How does a nanobody grip a small patch of helix and loop where greasy side chains, exposed backbone and negative charges lie side by side? The target is a bacterial acyl carrier protein. Burying its nonpolar groups is favorable, but any polar group covered along with them needs a partner to replace the water it loses.

Target sequence: MSEDIGVADRVVALLTQRLGILPEMVKPTAELAEDLGVDSVDAVEFTLGLEREFNVALPDQVIADVRTVQDVIDLVRERTRALSEAGRG

Starting nanobody (VHH): QVKLEESGGGLVQAGGSLRLSCAASGRTSDIVAFGWFRQTPGKERELVAAIRSRGGTTHYADSVKGRFTISRDNAKSTVYLQMNSLKPEDTAVYYCAAYDRSEDSYYWGPGTQVTVSS

In silico complex, binder last:
Amino acid sequence: MSEDIGVADRVVALLTQRLGILPEMVKPTAELAEDLGVDSVDAVEFTLGLEREFNVALPDQVIADVRTVQDVIDLVRERTRALSEAGRG
Amino acid sequence: QVKLEESGGGLVQAGGSLRLSCAASGRTSDIVAFGWFRQTPGKERELVAAIRSRGGTTHYADSVKGRFTISRDNAKSTVYLQMNSLKPEDTAVYYCAAYDRSEDSYYWGPGTQVTVSS
């Protein structure tokens, strides 16, 4: 519940603040590579930023199918929700 | 603080060209990208072109792709917008913007008018 709040905004902030992608370019349907110009170096920086921001692990197998901004948001929501549920023990 | 000052606007006939300049001064260490925006009366301000501070990756609105080119001269702290094949619908006030990652906000120039006549 609380871990879902602001995920989209925080993902967008990493793209804008870390990668220098203007907020107006960051639509949910935007493809990271083709639309936003995220290259392999950017992807490493972005992934590390996501892991740090959300305290989650995102190994290569997990992120291989991520194409769009919405895919990132959905993945982070899933990973943080699972972590929050495990932490309630 | 960052100060932006646009120049190069004016009146031009359709099919013509203009080059806009945006001189940036002040503390630019947190500026991660520059953009050109435009606004016509009664419409929202729209992003026209962007250039990242590192690597110089560029982006363009679909309406200007192939006609406009954003570029940057790091030595002069200046961002340019080369506008070719201008159309009457390109008529707008053009604003230079600098995105500050630390404040998550833009610095804006005062704007320059571009008018494209038939």

Numbering is sequential along each chain and follows no antibody scheme. All structures and changes in binding here are computed, with nothing measured at the bench. Each variant is built on the template, the best design so far, and compared with it.

In the starting model, the binder's Ala33, Leu47, Ala50, Tyr99 and Tyr106 surround the target's Leu22. From CDR2, Arg52 reaches the target's Leu19 backbone and Asp42.

Entry for the R52M + Y99W variant. Predicted verdict: a greatly impaired binder. The model cannot place it reliably on the target. Methionine can supply neither Arg52's hydrogen bond to the Leu19 backbone nor its salt bridge with Asp42. In CDR3, tryptophan replaces a tyrosine that hydrogen-bonds to the target's Thr16 and lies against Leu22 and Pro23. Either mutation could be responsible, and the template stays.

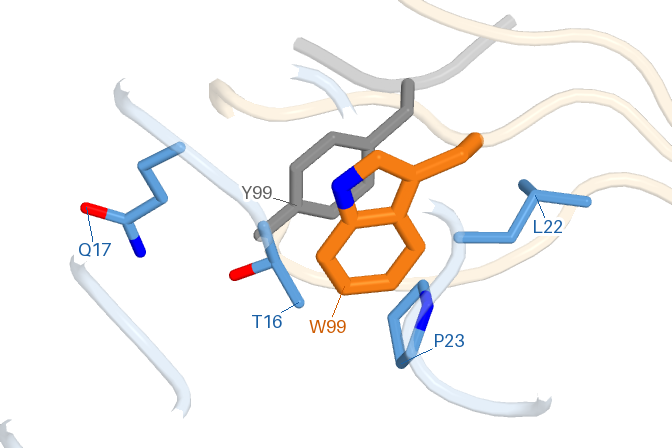
Y99W beside the target's Thr16, Gln17, Leu22 and Pro23, with the old side chain gray, the new one orange and target residues blue. Dashes in these pictures mark polar contacts in a single prediction; the text follows the consensus of the predictions, so the two can differ.

Next is F34N + Y99K + D104E + Y106F, predicted to be a far looser binder than the template. No trustworthy complex emerges. Lysine puts a charge where Tyr99 covered the target's Leu22 and Pro23, and phenylalanine lacks the hydroxyl with which CDR3's Tyr106 can hydrogen-bond to Glu24. These seem likelier causes than the mutations at binder positions 34 and 104, which only graze the target, but none is isolated.

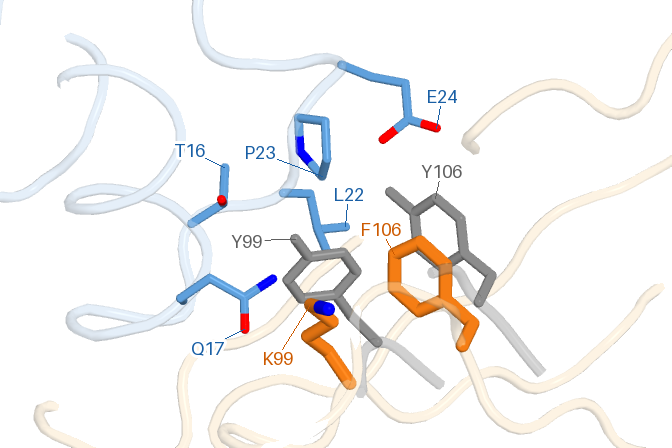
Y99K and Y106F with the target's Thr16, Gln17, Leu22, Pro23 and Glu24.

Carrying F34Y + D104N, the binder is expected to attach more firmly. In CDR3, Asp104 only brushed the target's Thr16 and Gln17, whereas Asn104 hydrogen-bonds to Gln17. An amide can both donate and accept, and it removes a negative charge from a binder facing an acidic protein. Tyr34 in CDR1 stays as marginal to Leu22 as phenylalanine was, and the binder's Arg52 gains contact with Gly20. The new hydrogen bond is a plausible explanation, though the mutations are not separated. Both enter the template.

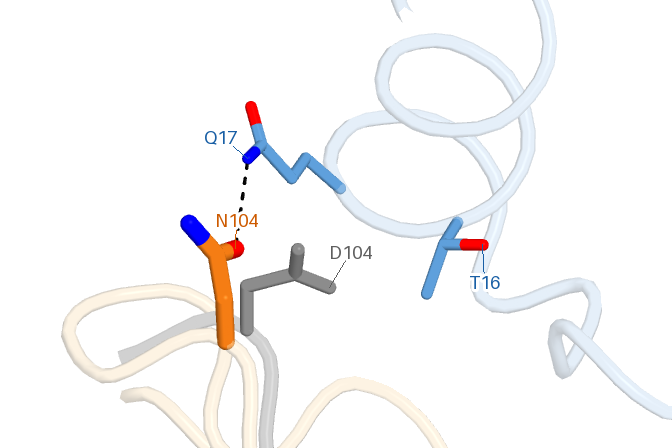
D104N with the target's Thr16 and Gln17.

Against the target, Y34K + R52K + R101K + Y106F is predicted to perform far worse than the template. Its placement is too uncertain to read contacts from. Lysine keeps the charge at binder positions 52 and 101 but loses arginine's broad, flat guanidinium, which at 52 spans the target's Leu19 backbone and Asp42. The variant also replaces an aromatic ring near Leu22 with a charge and drops the Tyr106 hydroxyl, so blame cannot be assigned.

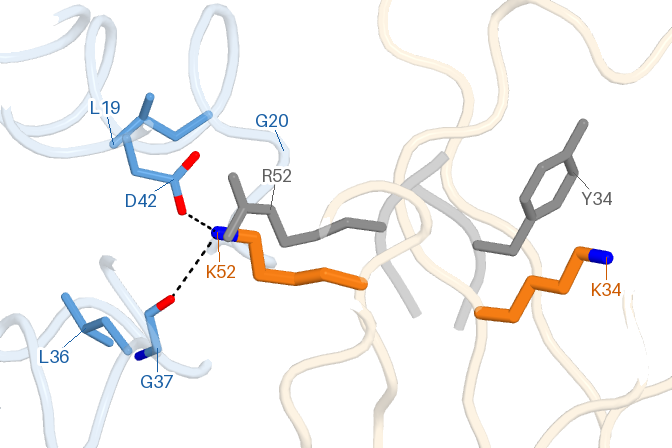
R52K and Y34K with the target's Leu19, Gly20, Leu36, Gly37 and Asp42.

A50P + R52Q + Y99L + R101D versus the template: much weaker in prediction. Again there is no dependable bound structure. Proline may distort the CDR2 strand where Ala50 meets the target's Leu22, glutamine cannot form a salt bridge with Asp42, and leucine offers less surface than Tyr99. Aspartate reverses the charge of the binder's Arg101, which rested against Gln17. Any of these could contribute.

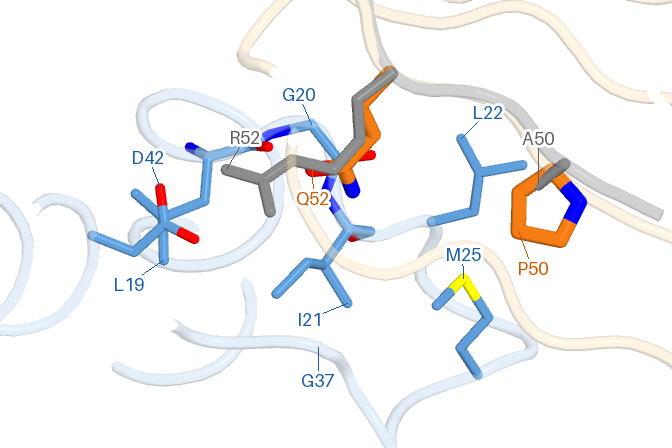
R52Q and A50P, laid onto the template's pose, with the target's Leu19, Gly20, Leu22, Gly37 and Asp42.

Were the binder to take on Y106R, the predicted result would be a loss of binding. Tyr106 lies against the target's Leu22 and Glu24 and hydrogen-bonds to the latter. Arginine might seem a natural partner for glutamate, yet it only skims Pro23 and Glu24. The binder also loses Ala33's contact with Leu22 and the contacts of Arg101 and Asn104 with Gln17, while Arg54 gains a salt bridge with Asp42. The ring apparently helps seat CDR3 in a way that a flexible cation does not, and it is retained.

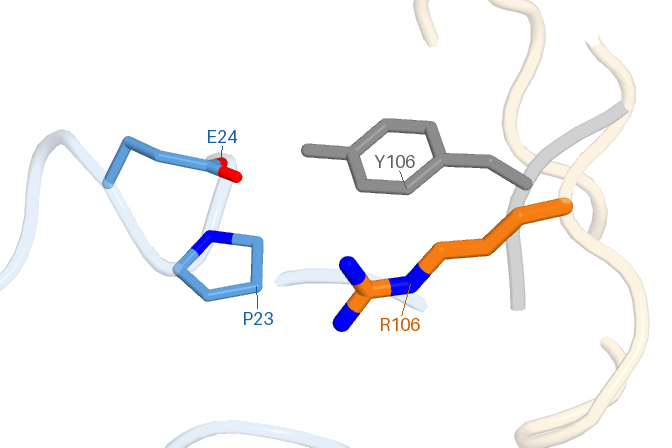
Y106R with the target's Pro23 and Glu24, the old binder laid onto the new pose.

Entry for A50I + R52V + H59Y + N104S. Predicted verdict: a severely impaired binder. The model settles on no convincing arrangement. Valine removes Arg52's polar reach, and serine may be too short to replace Asn104 at the target's Gln17. Isoleucine and tyrosine add bulk in CDR2, where Ala50 and His59 already touch the target's Leu22 and Met25, respectively. Lost bonds and crowding are both possible causes.

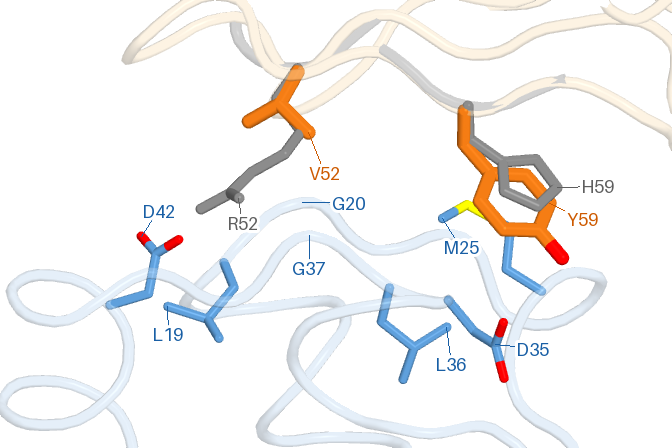
R52V and H59Y, laid onto the template's pose, with the target's Leu19, Met25, Asp35, Gly37 and Asp42.

With V32L + G55S, the binder is modelled as looser than the template. In CDR1, Val32 touches the target's Gly20, and the longer leucine reaches Gln17 as well. Position 55 in CDR2 makes no lasting contact as either glycine or serine. The binder's Arg52 gains Ile21 and Arg54 pairs with Asp42, but Ala33 loses Gly20 and Arg101 loses Gln17. This exchange does not clearly explain the decline. Neither mutation is adopted here.

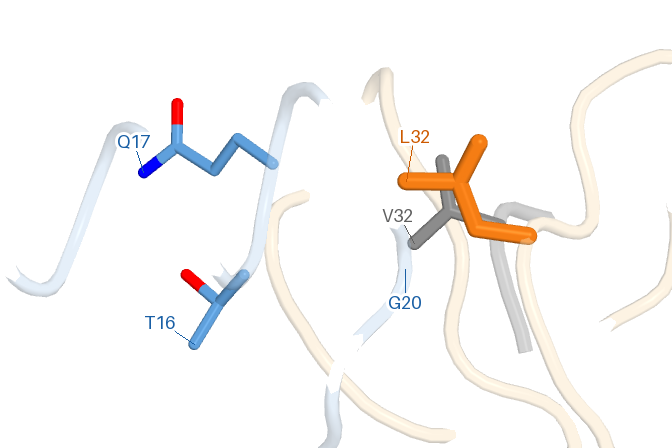
V32L with the target's Thr16, Gln17 and Gly20.

Carrying Y99W alone, the binder is expected to attach less firmly. Tryptophan covers the target's Thr16, Leu22 and Pro23 just as tyrosine does in this template, and adds a hydrogen bond to the Thr16 backbone. Meanwhile the binder's Arg52 slips away from Gly20. The larger ring may shift its neighbors in this setting, although the contacts say little about why that should outweigh a new bond. The template is unchanged.

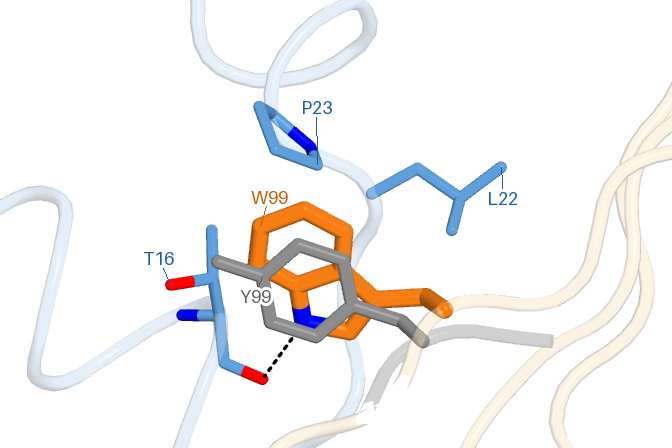
Y99W with the target's Thr16, Leu22 and Pro23.

Against the target, V32L + T57S + Y99W + S105D is predicted to perform better than the template. Leu32 again reaches the target's Gln17 and Gly20, and Trp99 again bonds to the Thr16 backbone. Ser57 in CDR2 only grazes Gly37, as threonine did, and position 105 in CDR3 still has no persistent contact. The binder's Arg52 gains a hydrogen bond to the Gly37 backbone and Arg54 pairs with Asp42, while Ala33 and Arg52 leave Gly20 and Arg101 leaves Gln17. Leu32 and Trp99 each appeared in a weaker variant, so the gain seems to depend on the combination, perhaps through a reseated CDR2. All four mutations are carried forward.

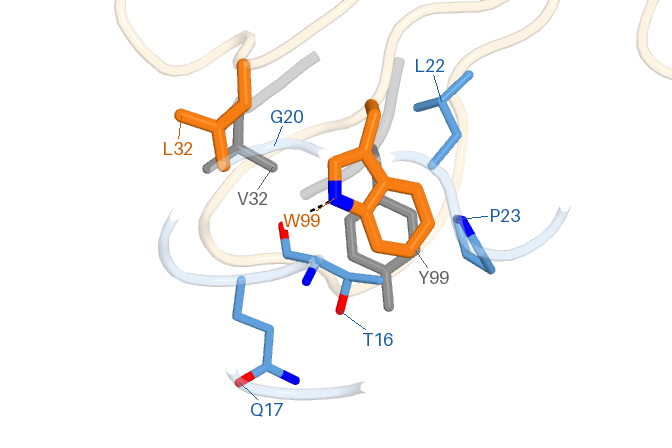
Y99W and V32L with the target's Thr16, Gln17, Gly20, Leu22 and Pro23.

T28L + R52K versus the template: far weaker, by prediction. Lys52 preserves the salt bridge with the target's Asp42 and the hydrogen bond to the Gly37 backbone. It loses the bond to the Leu19 backbone and the close fit against Leu19 and Ile21. Position 28 in CDR1 has no stable target contact before or after, so R52K is the likelier cause, though it is not isolated. Charge alone appears insufficient here, and Arg52 stays.

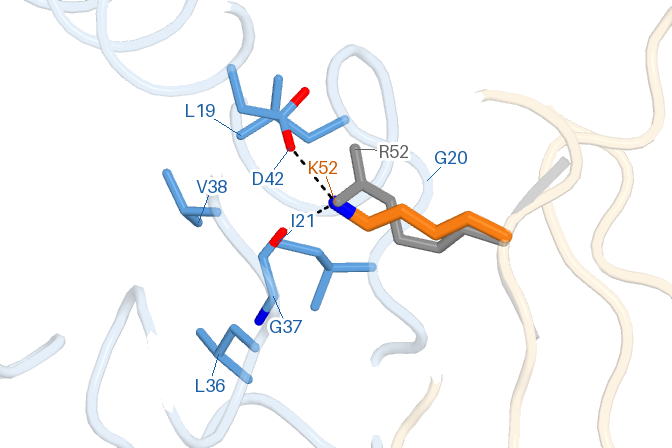
R52K with the target's Leu19, Ile21, Gly37 and Asp42.

Were the binder to take on G55S now, the prediction would be an improvement in binding. Ser55 lightly touches the target's Asp39, where glycine had no regular contact, and the neighboring Arg54 of the binder settles against Val41. Serine is less flexible than glycine and may steady this CDR2 turn. The same mutation was part of a weaker variant earlier, so its benefit probably depends on the surrounding residues. It joins the template.

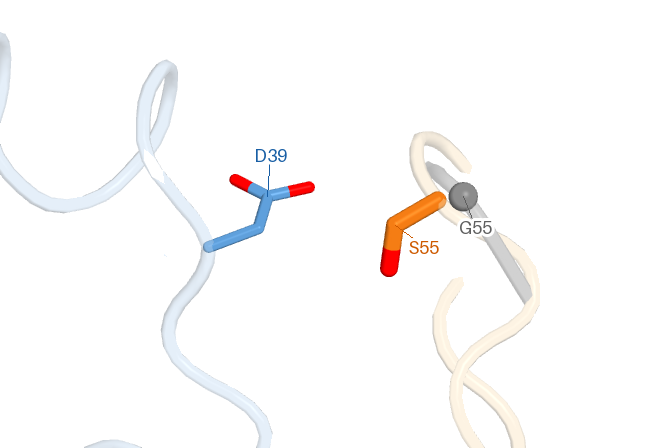
G55S with the target's Asp39.

Entry for the reversion L32V. Predicted verdict: a greatly impaired binder. Valine keeps the target's Gly20 but falls short of Gln17. The binder's Ala33 regains Leu22 and Arg101 regains Gln17, evidently without compensating. This single mutation shows that Leu32 matters in the current template, plausibly because it spans Gln17 and Gly20. Leucine remains.

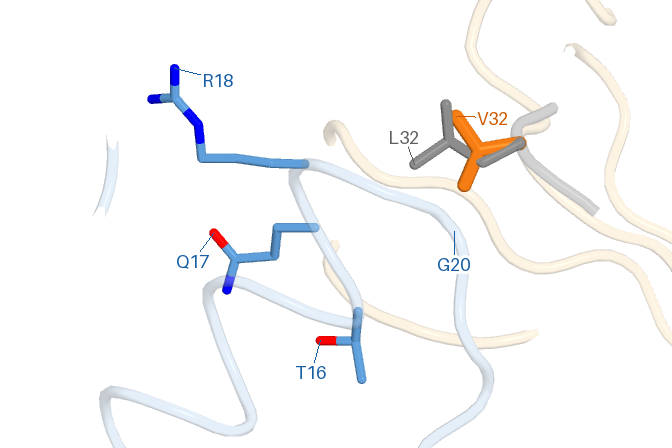
L32V with the target's Thr16, Gln17, Arg18 and Gly20.

Next comes L32Y + S57K + N104Y + Y106F, modelled as a much looser binder than the template. The complex is too uncertain to interpret. Bulky tyrosines replace both Leu32 and Asn104, the binder's contacts with the target's Gln17, and may crowd that residue. Lysine adds length and charge near Gly37, and the hydroxyl facing Glu24 is removed. Their separate effects are unknown.

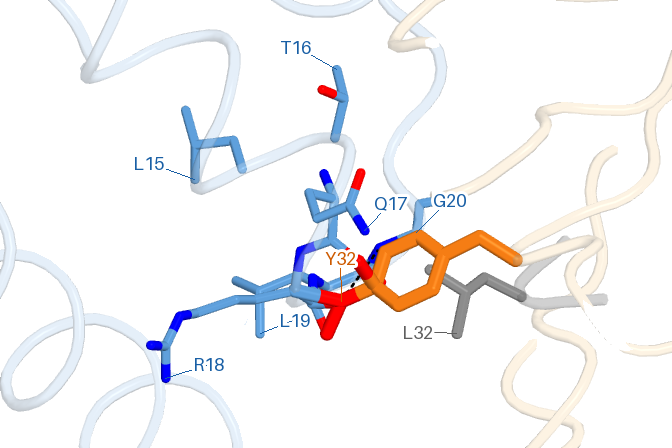
L32Y with the target's Thr16, Gln17, Arg18, Leu19 and Gly20.

Carrying A50M + Y106R, the binder is expected to attach far less firmly. No credible docking results. Both positions border the target's Leu22: methionine may overfill the space that Ala50 occupies, and arginine removes a ring whose loss was already unfavorable in an earlier template. How much methionine adds to the damage is unclear.

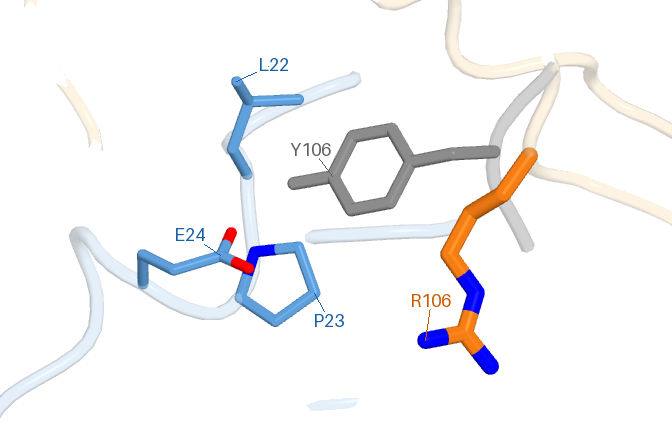
Y106R, laid onto the template's pose, with the target's Leu22, Pro23 and Glu24.

Against the target, L32F + S57R is predicted to perform far worse than the template. Phe32 touches the target's Gly20 but misses Gln17 despite its size. Arg57 comes to rest on Gly37, while the binder's Arg52 loses its packing with Leu19, and Arg54 loses both Val41 and a salt bridge with Asp39. A rigid ring may fit poorly at 32, or another arginine may displace its CDR2 neighbors. Neither mutation is kept.

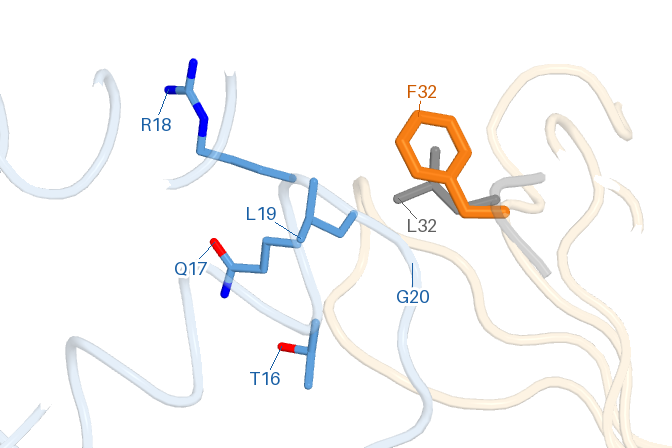
L32F with the target's Thr16, Gln17, Arg18, Leu19 and Gly20.

The best design overall is V32L + F34Y + G55S + T57S + Y99W + D104N + S105D. It is predicted to bind far better than the start, with a confidently modelled interface.

Final sequence: QVKLEESGGGLVQAGGSLRLSCAASGRTSDILAYGWFRQTPGKERELVAAIRSRSGSTHYADSVKGRFTISRDNAKSTVYLQMNSLKPEDTAVYYCAAWDRSENDYYWGPGTQVTVSS

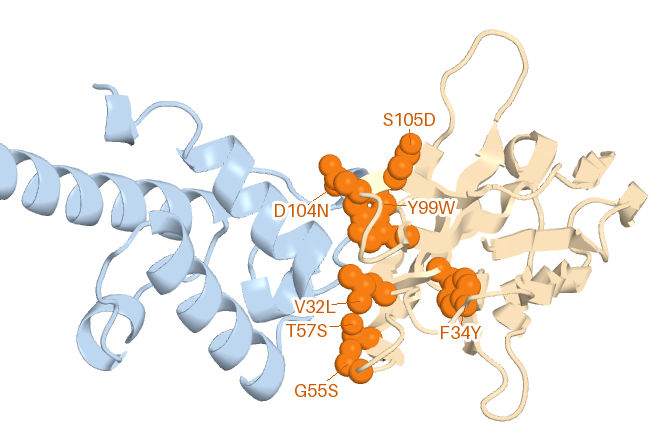
The final complex, with the target pale blue, the binder pale orange and side chains that differ from the start as orange spheres.

The predictions favor a binder that encloses the target's Leu22 and Pro23 with nonpolar and aromatic surface: Leu47, a small Ala50, Trp99 and Tyr106. Tyr106 also hydrogen-bonds to Glu24, with the binder's Phe37 alongside and His59 against Met25. Tryptophan at 99 bonds to the Thr16 backbone, but is favored only in combination with other mutations. At the target's Gln17 and Gly20, the preferred partners are leucine at 32 and a neutral amide at 104.

On the acidic side, the predictions favor arginine at 52, joining the target's Leu19 and Gly37 backbones to Asp42, and Arg54 paired with Asp39 and Asp42, with small serines at 55 and 57. They disfavor arginine at 106 and, in the final setting, valine at 32. Replacing Arg52, enlarging Ala50, removing the Tyr106 hydroxyl, or placing an aromatic at 32 or a long cation at 57 also looks best avoided, although that evidence comes only from variants with several mutations.